Student: The target is the copper chaperone PCu(A)C from Rhodobacterales: MKQFFLALLGAIALSGAAHAHSVKKNTLEIIHPHINEPFAGAKSAAAYMAISNEGATADRLIAIETTAAKKTTLHTTDHGSDGVARMQPVAGIEIPPGETVNLEPGGLHVMLMGLTAPLKEGDMVSATFHFEQAGAVTVEFMVDPTDGVDHSKMGH

The starting minibinder, 65 residues long, is: EKYVIFRRGNIIYLIKDGKIYRLEADDEFFDFIEEDEDPDDFLHNTARQEFYEVFGIVLPDNANQ

Backbone model:
């Protein structure tokens, strides 16, 4: 009976989040898909989210497509013991059953390379996510300010 | 505060506060420099974004003065 409100808060409740954007497909929920507004003149941007899977079997995010960038890839950052951080593409992101996977700074993320237009706070960027099991789902990224979010708008 | 960004091949270096940070970019990262774009401006602006995303380091835009 002990409380796991931390995990619940981390997984669902970003939160009370009347404004938190989420998209459901089958047993998956894509939570707060967002792009950090890139610095002026930057030609790449990173997107983040949480993906939860309430199903009994794993799924796998294998591709994201958008016209907002010339190329969109799934990446991770590997902090090597040699002192070099390496941005590396990954073939997919597994979402195990009953788990939430976070795409977050310094870890797993979506890389938008060759931005086709400037991205500014408040913009919405449409993309198609491809999951192995759930198939295709349309997701809108919100472009967030680089330096944090107004609490009254985040709902958390 | 002053910092220096430069690259050697696919490794981007940041020197700040007496530390050296090393970020190896994806092989295709530099393929997206536009034909009429200064490669040094591309590096400066895009690498500042990446050092924030990877290391949490906030770099002011003072190299374009």
């Amino acid at each position: 009976m002990k409380q796991f409100f931390l995990a619940l808060l981390g997984a669902i409740a970003l939160s009370g989040a009347a404004h938190a954007h989420s998209v459901k497909k089958n047993t998956l929920e894509i939570i707060h898909p967002h792009i950090n507004e890139p610095f002026a003149g930057a030609k790449s941007a990173a997107a983040y989210m949480a993906i939860s899977n309430e199903g009994a079997t794993a799924d796998r995010l294998i591709a994201i497509e958008t016209t907002a960038a010339k190329k969109t890839t799934l990446h991770t950052t590997d902090h090597g013991s040699d002192g070099v951080a390496r941005m590396q593409p990954v073939a997919g992101i597994e979402i195990p059953p009953g788990e939430t996977v976070n795409l977050e700074p310094g870890g797993l993320h979506v890389m938008l390379m060759g931005l086709t237009a400037p991205l500014k706070e408040g913009d919405m960027v449409s993309a198609t996510f491809h999951f192995e099991q759930a198939g295709a789902v349309t997701v809108e990224f919100m472009v967030d300010p680089t330096d944090g979010v107004d609490h009254s708008k985040m709902g958390h | 505060e002053k910092y220096v960004i430069f690259r050697r091949g696919n490794i981007i270096y940041l020197i700040k506060d007496g530390k050296i940070y090393r970020l190896e970019a994806d092989d295709e990262f530099f393929d997206f420099i536009e034909e009429d774009e200064d490669p040094d401006d591309f590096l400066h602006n895009t690498a500042r974004q990446e050092f924030y995303e990877v290391f949490g380091i906030v770099l002011p835009d003072n190299a374009n003065q």

Where do they meet?

Tutor: Every structure here, and every gain, loss or tie, is computed rather than measured. The binder's third strand pairs with the target strand around Ala85 and Met87. Its first helix covers target Met111, Met113, Lys70 and Lys71, while its second runs along the target loop from Pro38 to Lys43. Each round mutates the parent, the best design so far.

Student: What does Tyr52Arg do? The tyrosine, in the second helix, rests on target Thr146.

Tutor: Computed binding goes up, and this becomes the parent. Arginine keeps that contact, adds target Phe39 and hydrogen-bonds to the backbone of target Glu37. Its long reach probably helps secure the loop.

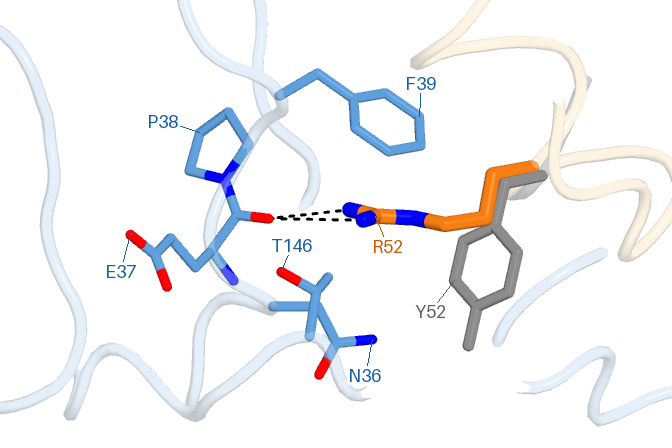
Tyr52Arg near target Glu37, Phe39 and Thr146, with the old side chain gray, the new one orange and target residues blue. Each close-up shows one of several predicted models, with close polar atoms joined by dashes; the text follows the consensus of the predictions, so the two can differ.

Student: And Arg22Tyr? This strand residue touches target Val84 and pairs with the backbone of target Ala85.

Tutor: Predicted binding holds level, so Arg22 stays. Tyrosine makes both contacts too, suggesting that either side chain supports the pairing.

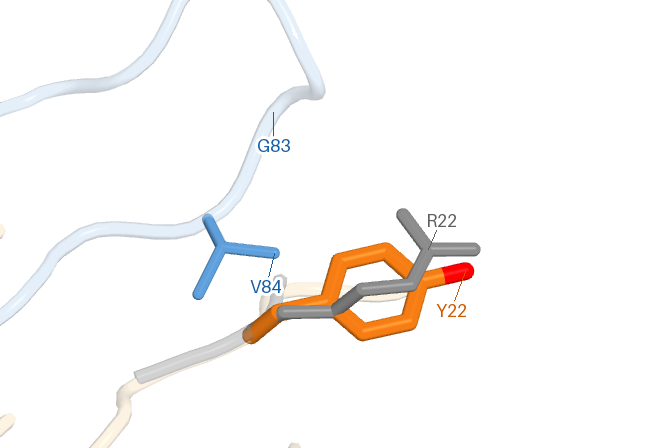
Arg22Tyr beside target Gly83 and Val84.

Student: Phe55, in the second helix, lies against target His79 and Ala85. What about Phe55Lys?

Tutor: The modelled interaction gets much weaker. Lysine finds no lasting partner, the binder shifts, and its Arg22 loses the backbone pairing. The ring probably provides an anchor that a flexible, charged chain cannot.

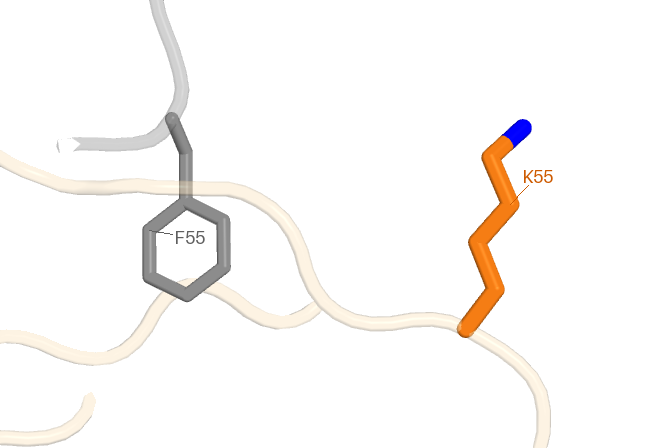
Phe55Lys, with the old binder overlaid on the new pose.

Student: Thr46, in the same helix, hydrogen-bonds to the backbone of target Lys43. How does Thr46Ser fare?

Tutor: Computed binding is about unchanged, and the parent stands. Serine makes the same bond, so threonine's methyl group seems dispensable.

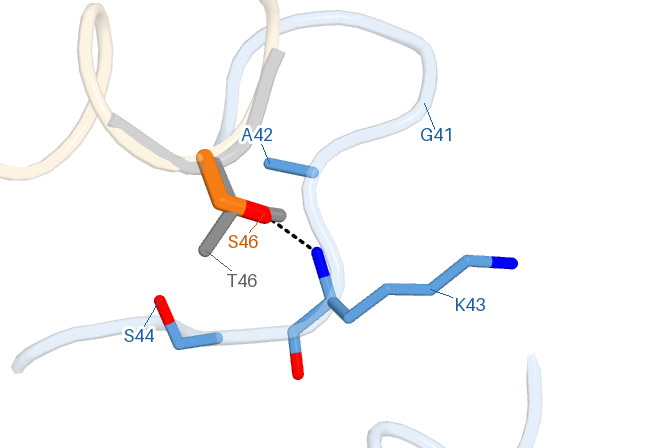
Thr46Ser beside target Gly41 through Ser44.

Student: What about Glu50Thr, a turn along? The glutamate hydrogen-bonds to target Ser44 and leans on target Met87.

Tutor: It is predicted to bind worse. Threonine still touches Met87 but loses the bond, apparently with nothing to compensate.

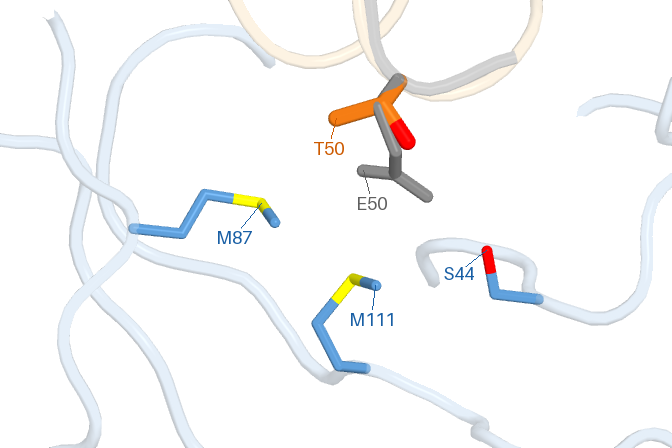
Glu50Thr with target Ser44, Met87 and Met111.

Student: And Glu50Leu, starting from those same contacts?

Tutor: The prediction is roughly a tie, so Glu50 remains. Leucine also keeps target Met87 and loses Ser44, so that bond is not essential. Its larger hydrophobic surface may compensate, as may new contacts between the first helix and target Met113.

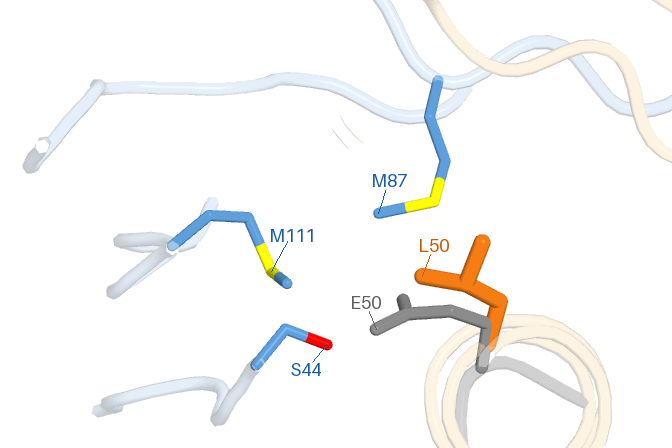
Glu50Leu with target Ser44, Met87 and Met111.

Student: Neighbouring Gln49 touches target Pro38 and Ala42 and hydrogen-bonds to the backbone of target Phe39. What does Gln49Arg do?

Tutor: Computed binding goes down. Arginine reaches target Ser44 and Ala45 and bonds to Ser44, but gives up the Phe39 bond, while binder Glu50 loses its own bond to Ser44. The new contacts seem a poor trade.

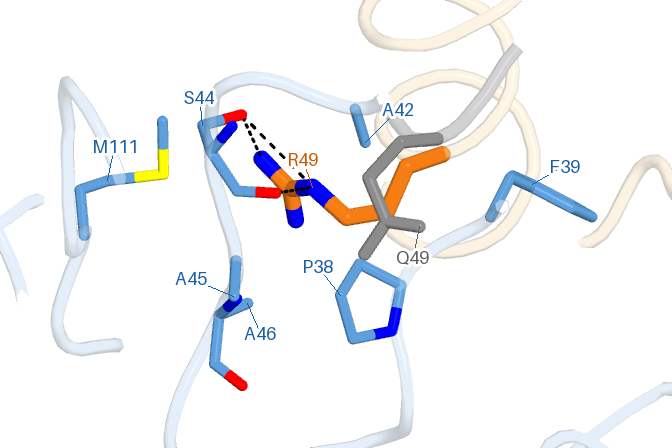
Gln49Arg among target Pro38, Phe39, Ser44 and Ala45.

Student: Asp26, in a loop, only grazes target His75, Met87, Pro89 and Met113. What happens with Asp26Ala?

Tutor: The modelled interaction gets weaker. Alanine still brushes His75 and Met87, and such faint contacts hardly explain the loss. Aspartate might help shape the turn into the first helix.

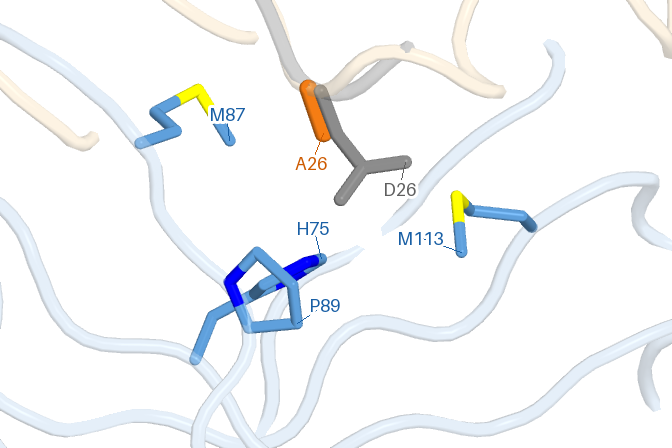
Asp26Ala near target His75, Met87, Pro89 and Met113.

Student: And Glu53Leu? This second-helix glutamate touches target Ala46, hydrogen-bonds to target Tyr48 and shares a backbone bond with target Gly106.

Tutor: That variant is predicted to bind worse. Leucine sits against target Ala46 and Met111 with neither bond, suggesting that this spot prefers an acceptor for the tyrosine hydroxyl.

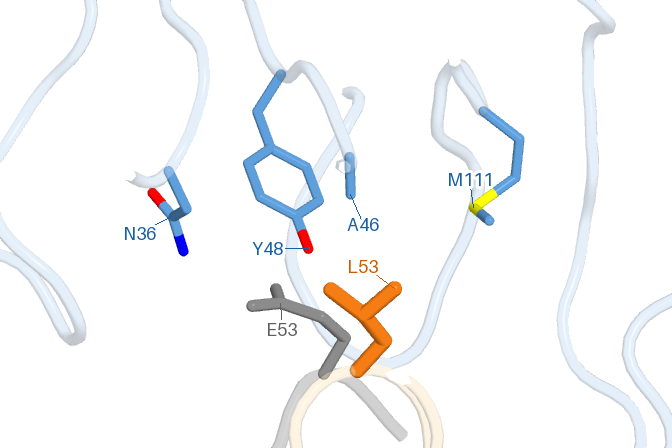
Glu53Leu with target Ala46, Tyr48 and Met111.

Student: Back at Gln49, with its bond to the target loop, what about Gln49Ile?

Tutor: Computed binding drops. Isoleucine contacts target Pro38 and Phe39, but its side chain cannot hydrogen-bond, which is the likely cost.

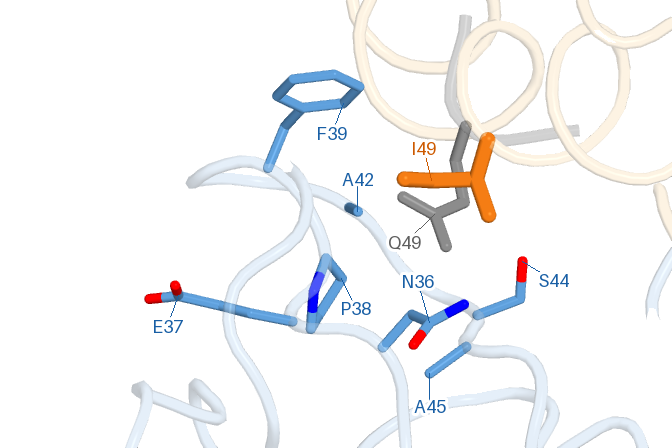
Gln49Ile beside target Pro38, Phe39 and Ala42.

Student: Ala63, in the binder's tail, has no regular contact with the target. What does Ala63Pro do?

Tutor: The modelled interaction gets stronger, and Pro63 joins Arg52 in the parent. Proline has no regular contact either, so the interface offers no direct explanation. It may stiffen the tail.

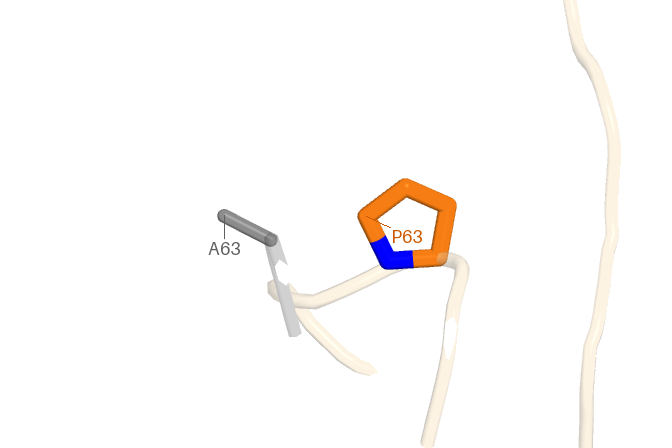
Ala63Pro, with the old binder overlaid on the new pose.

Student: In this parent, Gln49 still touches target Pro38 and Ala42 and bonds to Phe39. How does Gln49Met fare?

Tutor: It is predicted to bind worse. Methionine lies against target Pro38, Ser44 and Ala45 without bonding to the backbone. Similar length apparently cannot replace the amide.

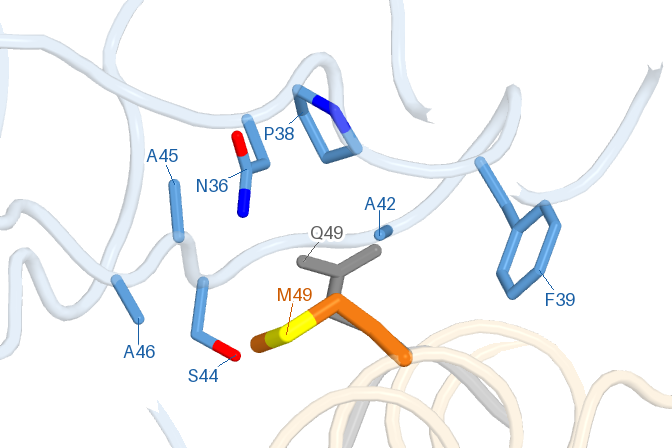
Gln49Met among target Pro38, Phe39, Ser44 and Ala45.

Student: And Thr46Val, where the threonine bonds to target Lys43?

Tutor: Computed binding goes down. Valine has a similar shape but no hydroxyl, and keeps no stable target contact. Together with the serine result, that points to the hydroxyl as the useful part.

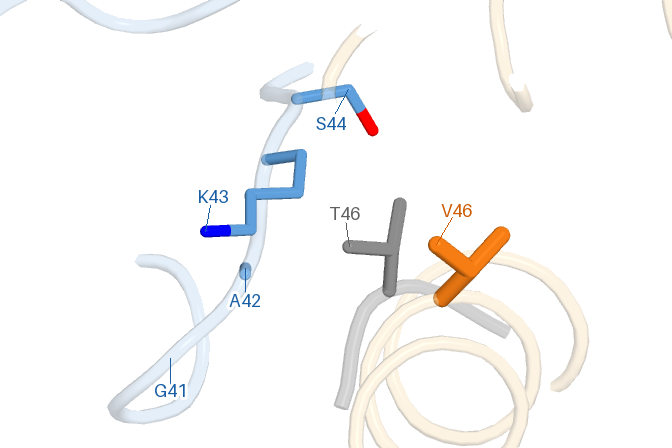
Thr46Val beside target Gly41 through Ser44.

Student: What does Gln49Arg do with Pro63 present, again replacing the glutamine bonded to target Phe39?

Tutor: Here the modelled interaction gets much weaker. Arginine again swaps that bond for one to target Ser44. Binder Lys16 also loses a salt bridge to target Asp150, and binder Asp26 a bond to target His75, which may deepen the loss.

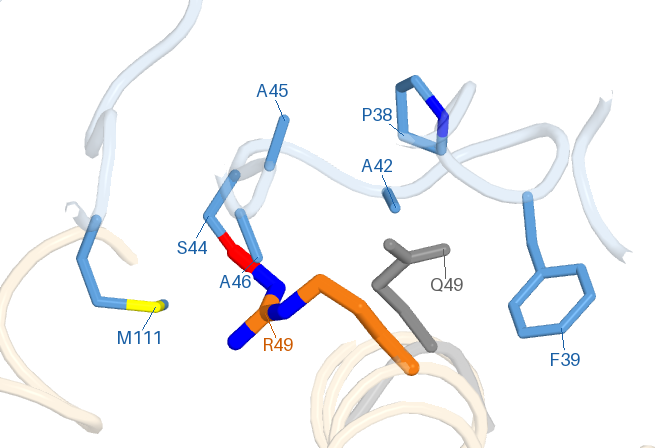
Gln49Arg in the Pro63 parent, near target Phe39, Ser44 and Ala45.

Student: Asp36, in the loop between the helices, has no consistent target partner. What about Asp36Gln?

Tutor: Computed binding goes up, and the mutation is carried forward. Glutamine hydrogen-bonds to target Lys70, probably thanks to its extra length. Elsewhere, binder Asp41 gains a salt bridge to target Lys43 as binder Thr46 loses its bond there, so the effect may not be purely local.

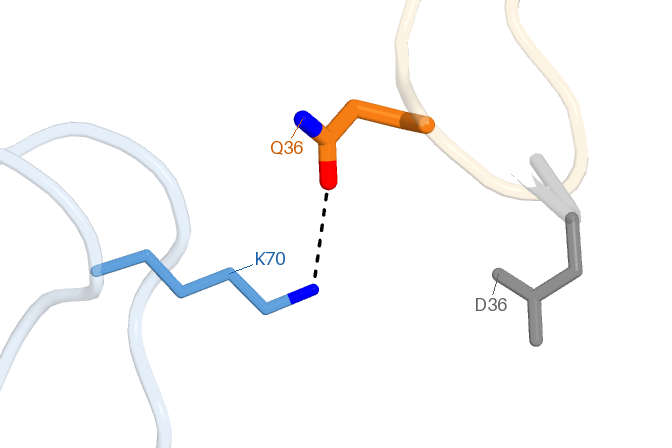
Asp36Gln near target Lys70, with the old binder overlaid on the new pose.

Student: And Gln36Tyr, replacing that partner of target Lys70?

Tutor: The design is predicted to bind worse. The ring touches target Lys43, Lys70 and Gly114, but the hydrogen bond disappears, as do bonds from binder Glu50 and Arg52. Its bulk may disturb how the second helix sits.

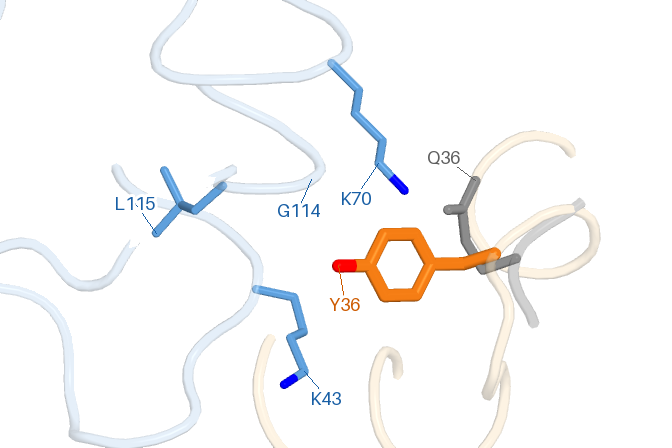
Gln36Tyr among target Lys43, Lys70 and Gly114.

Student: Glu24, in the third strand, pairs with the backbone of target Ala85 and Met87 and forms a salt bridge with target Arg86. What does Glu24Trp do?

Tutor: Computed binding stays about the same, and the parent keeps Glu24. Tryptophan preserves the pairing and lies against target Arg86 and Gln88, perhaps offsetting the lost salt bridge.

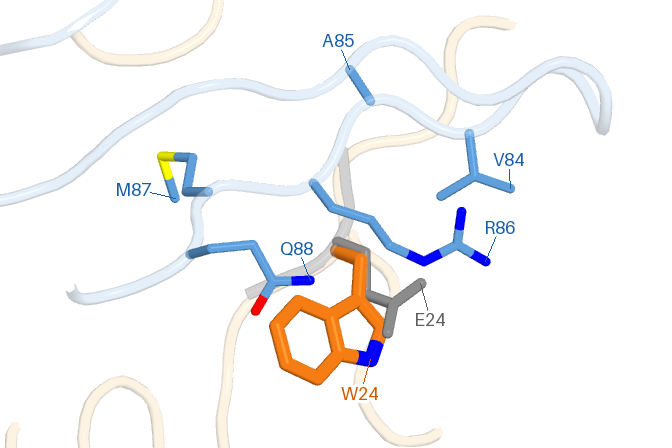
Glu24Trp along target Val84 through Gln88.

Student: And Glu24Asp, from the same pairing and salt bridge?

Tutor: The modelled interaction gets weaker. Aspartate retains all those contacts, so they do not explain the result. Its shorter chain may meet target Arg86 less comfortably than either larger residue.

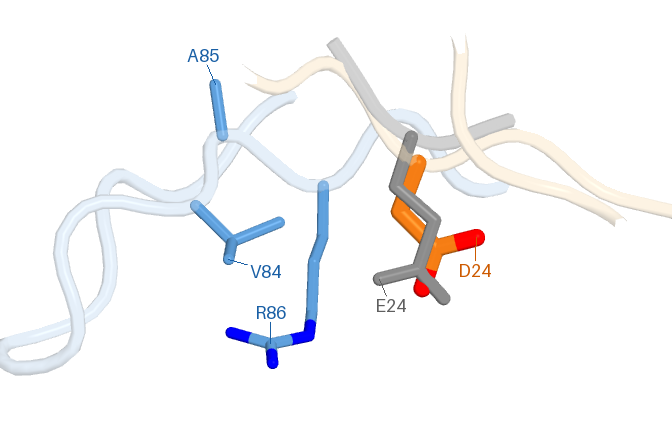
Glu24Asp beside target Val84, Ala85 and Arg86.

Student: Which design is best overall?

Tutor: Asp36Gln/Tyr52Arg/Ala63Pro, which is predicted to bind far better than the start, with a confidently modelled interface. Its sequence is: EKYVIFRRGNIIYLIKDGKIYRLEADDEFFDFIEEQEDPDDFLHNTARQEFREVFGIVLPDNPNQ

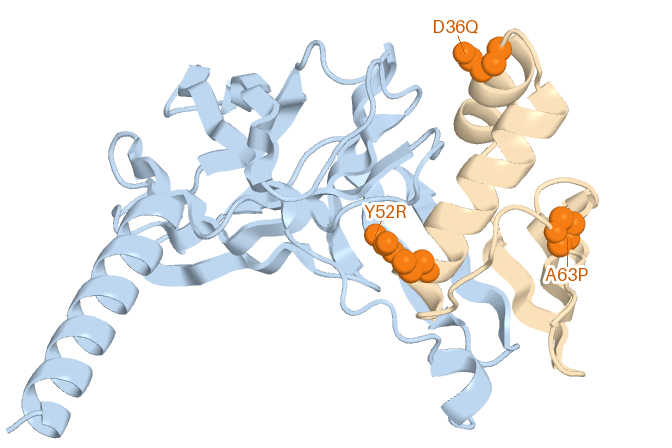
The final complex, with the target pale blue, the binder pale orange and the side chains of Asp36Gln/Tyr52Arg/Ala63Pro as orange spheres.

Student: So what does this target want from a binder?

Tutor: The predictions favor a strand, binder positions 22 to 24, paired with target Ala85 and Met87. Arginine or tyrosine serves at 22, and glutamate or tryptophan at 24. Binder Phe29 and Phe32 cover the target's methionine patch, though no round tests them.

On the second helix, they favor phenylalanine at 55 and well-placed hydrogen bonds: glutamine at 49, arginine at 52, glutamate at 53 and probably a hydroxyl at 46. Position 50 accepts glutamate or leucine. In the binder's loops, they prefer Asp26, Gln36 and Pro63.

Above all, they argue against lysine at 55 and arginine at 49. Also avoid trading the polar groups at 26, 46, 49 or 53 for nonpolar ones, or placing threonine at 50, tyrosine at 36 or aspartate at 24. Touching more of the target does not reliably make up for a lost hydrogen bond.